Designing a nanobody against a Streptomyces SH3b domain

The target is an SH3b domain-containing protein from Streptomyces: MALRSAPNRGSQIIRFAHRGDAVSIFCKTGGETVQGNPLWYLLTDGTWAWGAARYIDTIGPAPRWC

The starting nanobody, numbered sequentially along its chain, is: QVQLAESGGGLVQAGGSLRLSCAASGRTDSIIVMGWFRQAPGKERDFVAGIYSSSGYIYYADSVKGRFTITRDNYKNTLYLQMDSLKPEDTAVYYCKGMARTPNRRNSYQVWGQGTLVTVSS

Predicted starting complex, target first:
């Protein structure tokens, strides 16, 4: 999936994450709705990039709001 | 547009303390989030702590929670990392990193500092 410069699919793609990649979530915010899910995660794994929450399974405590 | 400069690194004994500074300049009102990352020799760059500019939300990596404190001085546009109870495994180059809005506010870009070395001796 594409990780982006803003919480919407019209923003610049910074990088791609693949099935099974582990990512670290900094916080969540609202953005463009993707398949019924309006949430986006800000990731901390070496870049500050947004991923649509629809495609990210969380492990552990729920991410906090930005 | 935004520039970041770290300072405060050095040599310290285990159990000691250091405070790192990251001075932001340029279009500092465009900064969305700032944080600290570190890279130990032979290892990947790891997240340490971050602060989201508009809300003040702070998040720490588990390895530093309770020992490190991130703060921001809005007047000086400076991010701080207070590091207490330092351990040899905290030895790394510490980088300040931010994400800032582009002038048209439709996108963002990343900015790194040059890094500051922290060495914790046993």
């Amino acid at each position: 999936m594409a990780l982006r410069s803003a919480p919407n699919r019209g923003s610049q793609i910074i990088r791609f994450a693949h099935r099974g990649d582990a990512v670290s979530i900094f916080c969540k915010t609202g953005g463009e709705t993707v398949q019924g899910n309006p949430l986006w995660y800000l990731l901390t794994d070496g870049t500050w990039a947004w991923g649509a929450a629809r495609y990210i399974d969380t492990i552990g405590p729920a991410p906090r709001w930005c | 547009q935004v520039q970041l400069a770290e300072s405060g690194g050095g040599l310290v004994q285990a159990g000691g303390s250091l405070r790192l500074s990251c001075a932001a300049s340029g279009r500092t009102d465009s900064i969305i989030v700032m944080g600290w990352f570190r890279q130990a020799p032979g290892k990947e760059r790891d997240f340490v702590a971050g602060i989201y500019s508009s809300s003040g939300y702070i998040y720490y990596a588990d390895s530093v929670k309770g020992r490190f404190t991130i703060t921001r001085d809005n007047y000086k546009n400076t991010l701080y990392l207070q590091m207490d109870s330092l351990k040899p495994e905290d030895t790394a180059v510490y980088y300040c990193k931010g994400m800032a809005r582009t002038p048209n506010r439709r996108n963002s870009y990343q900015v790194w500092g040059q890094g500051t070395l922290v060495t914790v001796s046993s």

Binding has not been measured, and every structure and effect described here is a computed prediction.

1. The starting nanobody is our template, the best design so far. Its CDR3 residue Gln110 lies against the target's Trp48 and hydrogen-bonds to that residue's backbone. Weaker or stronger: the binder with Q110I? Weaker, by prediction. The design has no reliable pose, perhaps because isoleucine cannot supply the side-chain hydrogen bond.

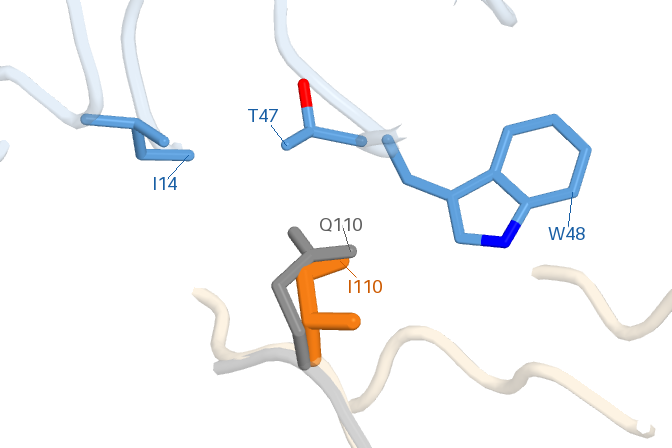
Q110I laid onto the template's pose, with the old side chain gray, the new one orange and the target's Ile14, Thr47 and Trp48 blue. Here and below, any dashes link polar atoms that lie close in one sampled model; some don't hold up in repeat predictions, and the text doesn't count them.

2. Tyr59, in the binder's CDR2, rests on the target's Phe26. Would the Y59F variant be predicted to bind more weakly than the template, or more strongly? More weakly, most likely. Its placement becomes uncertain, although only a hydroxyl is removed, and the contacts do not explain why.

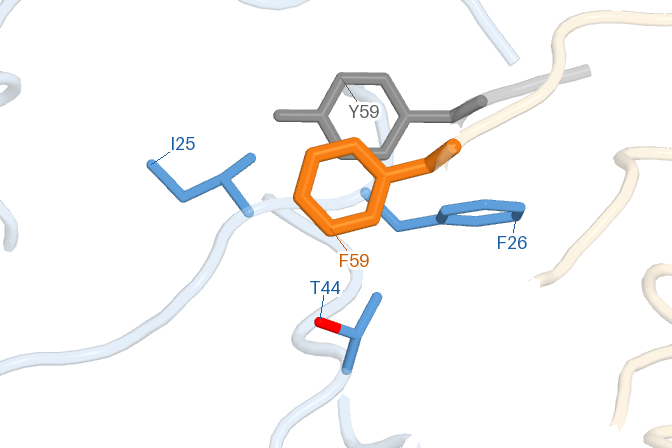
Y59F near the target's Ile25, Phe26 and Thr44.

3. The binder's Tyr57, also in CDR2, hydrogen-bonds to the target's Phe26 backbone and presses against Phe26, Cys27 and Arg64. Give me a call on Y57V: keep, cut, or indifferent? Indifferent; predicted binding is flat, so the template stands. Valine only grazes the target, and the binder's Tyr52 leaves Phe26. Compensation may come from the binder's Ile58, whose backbone now bonds to Arg64, and its Asn107, which reaches Ser11.

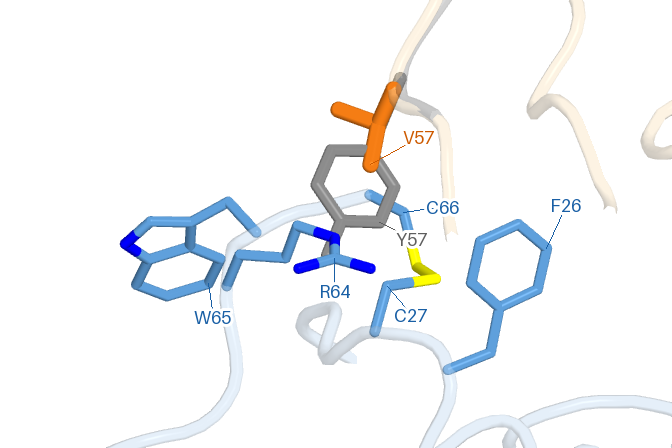
Y57V with the target's Phe26, Cys27, Arg64, Trp65 and Cys66.

4. Tyr52 in CDR2 lies against the target's Phe26, Leu42 and Cys66. What would you expect Y52R to do to the strength of binding, if anything? Probably weaken it greatly, as modelled. No dependable pose emerges. These partners are nonpolar, and likely suit an aromatic ring much better than a flexible, charged side chain.

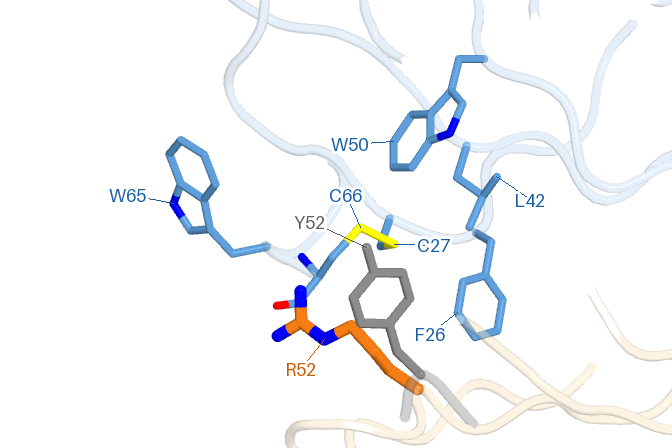
Y52R laid onto the template's pose, near the target's Phe26, Leu42 and Cys66.

5. Lys97 in CDR3 hydrogen-bonds to the target's Gly46 backbone, rests on Trp48 and bonds to that tryptophan through its own backbone. Weaker or stronger with K97T? Far stronger, by prediction, and this design becomes the template. Threonine still touches and hydrogen-bonds to Trp48. The binder's Arg45 takes over the Gly46 bond, Phe37 reaches the target's Thr47, and Tyr52 reaches Cys27, while the binder's Asn107 and Ser108 give up some contact. The shorter, uncharged side chain may let the framework settle closer.

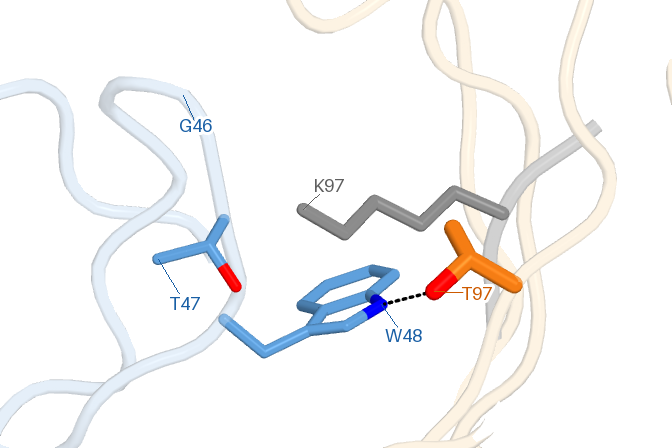
K97T with the target's Gly46, Thr47 and Trp48.

6. In this template, Tyr57 retains its bond to the target's Phe26 backbone and its contacts with Phe26, Cys27 and Arg64. Would Y57F bind more weakly or more strongly? Probably neither; the predictions are roughly equal, and tyrosine stays. Phenylalanine touches the same residues without the hydrogen bond, suggesting that the hydroxyl adds little.

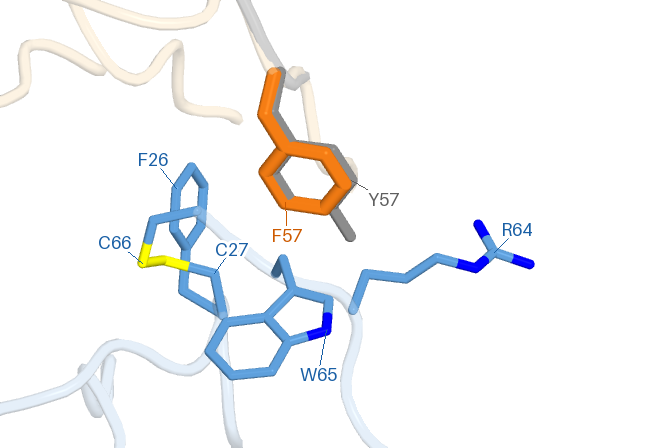
Y57F with the target's Phe26, Cys27 and Arg64.

7. Gly35 in CDR1 just brushes the target's Trp48. Your call on G35N: keep, cut, or indifferent? Cut; predicted binding worsens sharply. The nanobody cannot be placed with confidence. Having no side chain, glycine probably leaves room for the tryptophan, which asparagine would crowd.

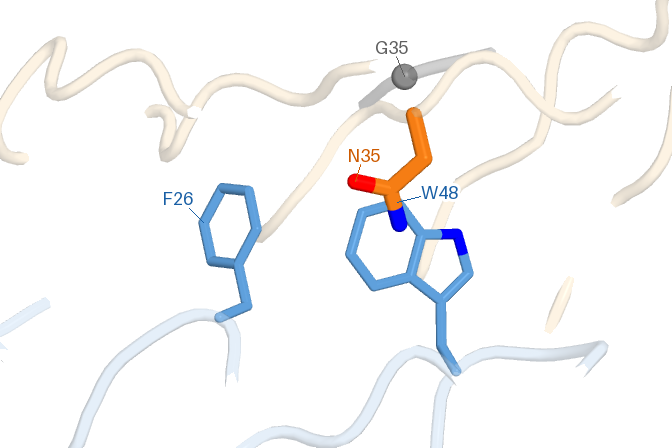
G35N laid onto the template's pose, near the target's Phe26 and Trp48.

8. Met99 in CDR3 nestles against the target's Ser5, Trp48 and Trp50. What would you expect M99W to do to binding, if anything? Probably weaken it a great deal, according to the prediction. The pose is no longer trustworthy. Methionine can bend to fit among these residues, whereas a broad, rigid ring system may be too large.

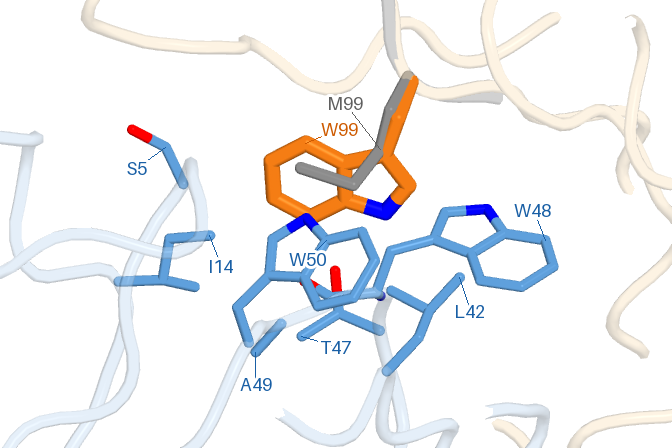
M99W laid onto the template's pose, near the target's Ser5, Trp48 and Trp50.

9. Gly98 in CDR3 makes only glancing contact with the target's Trp48. Weaker or stronger: the binder with G98N? Neither, as computed, so glycine remains. Asparagine also just skims Trp48. The binder's Tyr52 gains the target's Trp50 and Asn107 bonds to the Gln12 backbone, while Met99 loses Ser5. There seems to be room for a side chain here, but little for it to do.

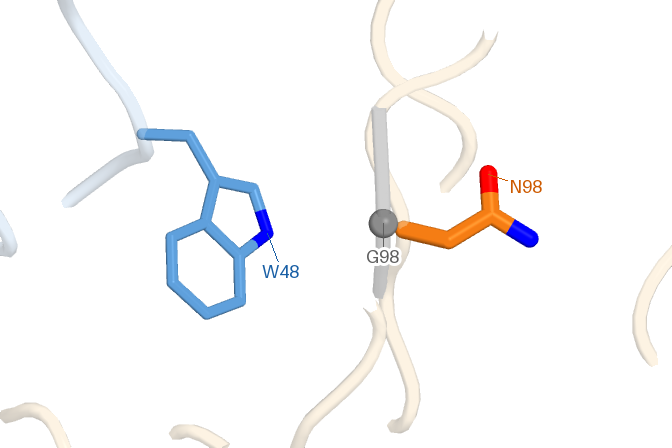
G98N beside the target's Trp48.

10. Gly50 in CDR2 lightly touches the target's Phe26 and Trp48. Would the G50L variant bind more weakly than the template, or more strongly? Much more weakly, the prediction says. No convincing pose is found. Leucine suits aromatic neighbours chemically, but probably occupies space that these rings need.

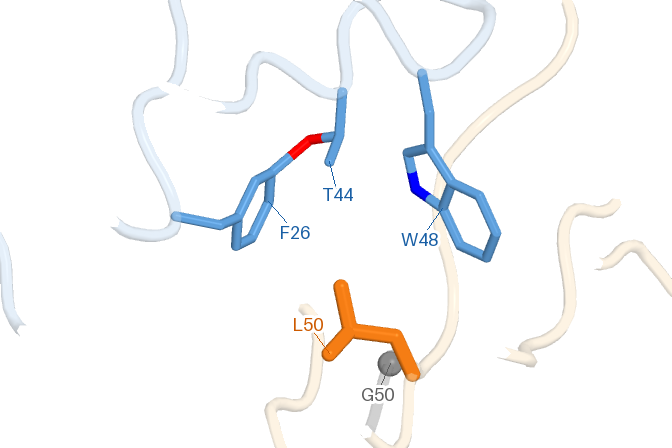
G50L with the target's Phe26, Thr44 and Trp48.

11. Asn107 in CDR3 hydrogen-bonds to the target's Ser5 and lies against Ser11. Keep, cut, or indifferent on N107Y? Cut; modelled binding worsens. Tyrosine rests on the target's Gly10 and Ser11 but loses the Ser5 bond, and the backbone of the binder's Arg106 lets go of Asn8. This polar loop seems to favor hydrogen bonds over bulk.

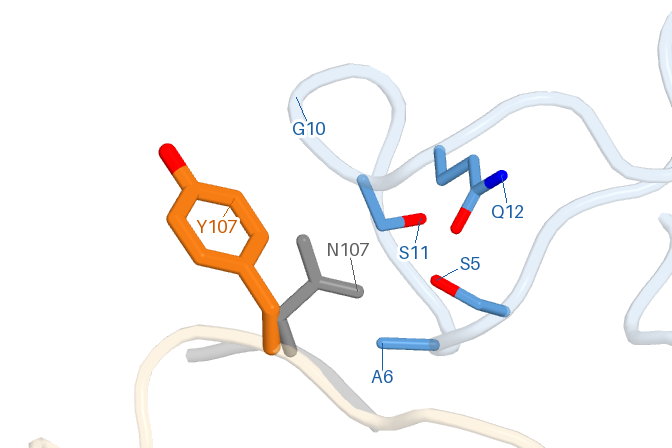
N107Y with the target's Ser5, Gly10 and Ser11.

12. The binder's Tyr57 still touches the target's Phe26, Cys27 and Arg64 and bonds to the Phe26 backbone. What would you expect of Y57N? Probably weaker binding, as modelled. Asparagine bonds instead to the backbones of the target's Trp65 and Cys66, while the binder's Tyr59 gains contact with Arg64 and a bond to the Trp65 backbone. More hydrogen bonds need not help: since valine and phenylalanine are tolerated, this position may prefer some nonpolar character.

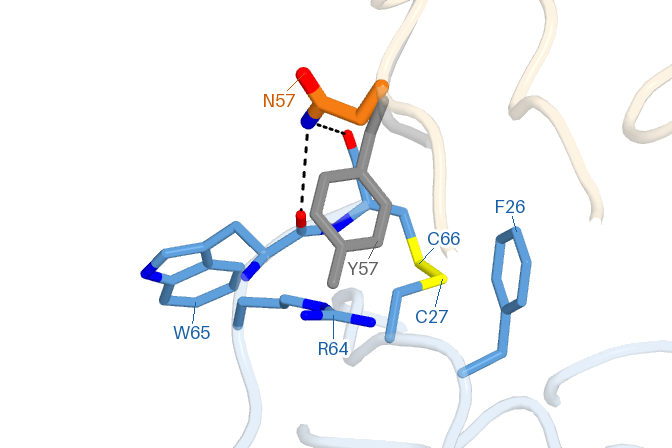
Y57N with the target's Phe26, Arg64, Trp65 and Cys66.

13. With Thr97 in place, the binder's Gln110 rests on the target's Trp48 and hydrogen-bonds to its backbone and to Thr47. Weaker or stronger with Q110I on this template? Stronger, by prediction, and the replacement is carried forward. Isoleucine gives up those bonds for nonpolar contact with the target's Ile14 and Trp48. The binder's Tyr52 also gains Trp50, and Ser108 settles against Ser5. Only K97T separates this design from design 1, so threonine may secure the pose enough for the trade to pay.

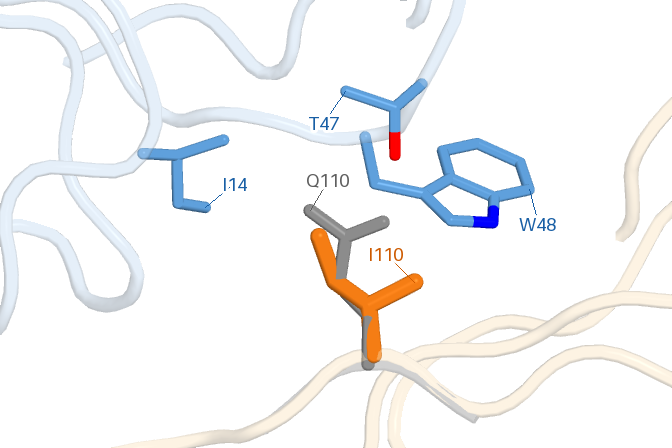
Q110I with the target's Ile14, Thr47 and Trp48.

14. Alongside Thr97 and Ile110, the binder's Tyr57 keeps its Phe26 backbone bond and its contacts with the target's Phe26, Cys27 and Arg64. Would Y57F now bind more weakly or more strongly? Probably neither; it is computed to be about level, and the template is unchanged. The ring keeps those contacts, and again the hydrogen bond appears dispensable.

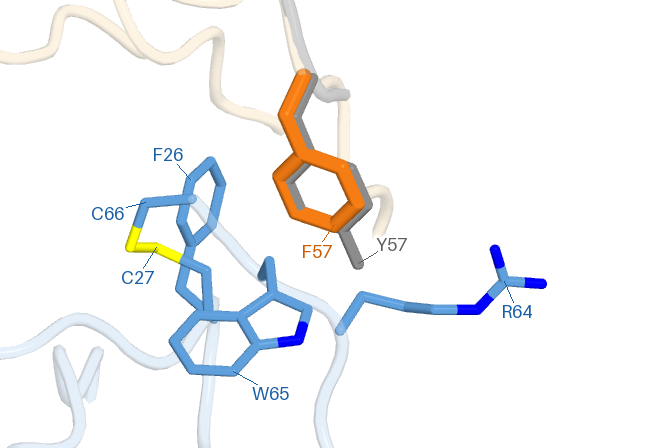
Y57F beside the target's Phe26, Cys27 and Arg64.

15. The binder's Asn107 still bonds to the target's Ser5 and touches Ser11. Give me a call on N107D: keep, cut, or indifferent? Keep; predicted binding improves, giving a new template. Aspartate preserves those interactions and adds a bond to the target's Gln12 backbone, though the binder's Ser108 no longer rests on Ser5. Similar in size to asparagine, it is a stronger hydrogen-bond acceptor, which likely suits this loop's hydroxyl and backbone NH groups.

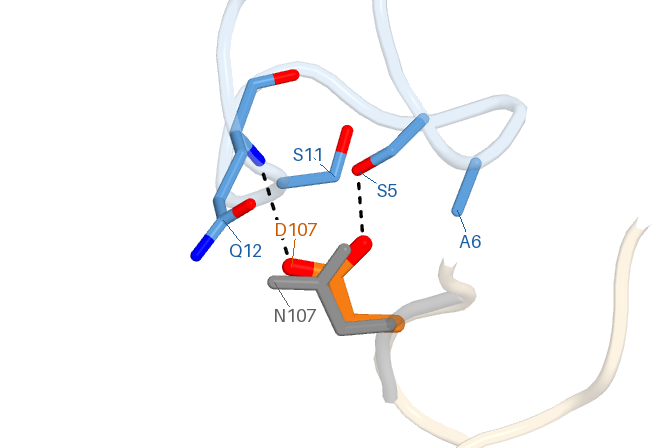
N107D with the target's Ser5, Ser11 and Gln12.

16. The binder's Asp107 now bonds to the target's Ser5 and Gln12 backbone and touches Ser11. What would you expect D107S to do, if anything? Probably weaken binding, the prediction suggests, so aspartate stays. Serine holds Ser5 but loses Ser11 and Gln12. The binder's Ser108 gains a backbone bond to Ser5, while Arg106 loses its bond to Asn8. Serine is probably too short to bridge the loop.

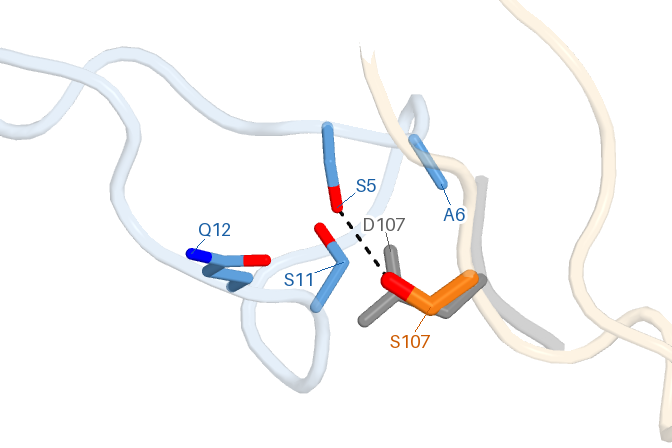
D107S with the target's Ser5, Ser11 and Gln12.

The best design combines K97T, N107D and Q110I. Its interface is confidently modelled, and it is predicted to bind far better than the starting nanobody.

Its sequence is: QVQLAESGGGLVQAGGSLRLSCAASGRTDSIIVMGWFRQAPGKERDFVAGIYSSSGYIYYADSVKGRFTITRDNYKNTLYLQMDSLKPEDTAVYYCTGMARTPNRRDSYIVWGQGTLVTVSS

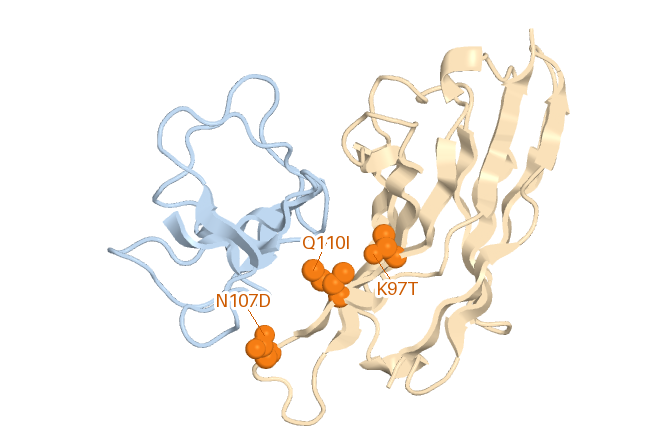
The final complex, with the target pale blue, the binder pale orange and the side chains that differ from the start as orange spheres.

What does this target want from a binder? The predictions favor close, largely nonpolar contact around its Trp48 and Phe26, supplied by the binder's Val33, Phe37, Phe47 and Tyr52. Beside Trp48, they favor a short threonine at 97, a flexible methionine at 99 and, once Thr97 is present, isoleucine at 110. Beside Phe26, they favor tyrosine at 52 and 59, while 57 accepts tyrosine, phenylalanine or valine. The target's polar loop from Ser5 to Gln12 is best served by a compact acceptor, aspartate, at binder position 107.

The predictions argue against crowding the binder's Gly35 and Gly50, and against arginine at 52, asparagine at 57, phenylalanine at 59, tryptophan at 99, and tyrosine or serine at 107.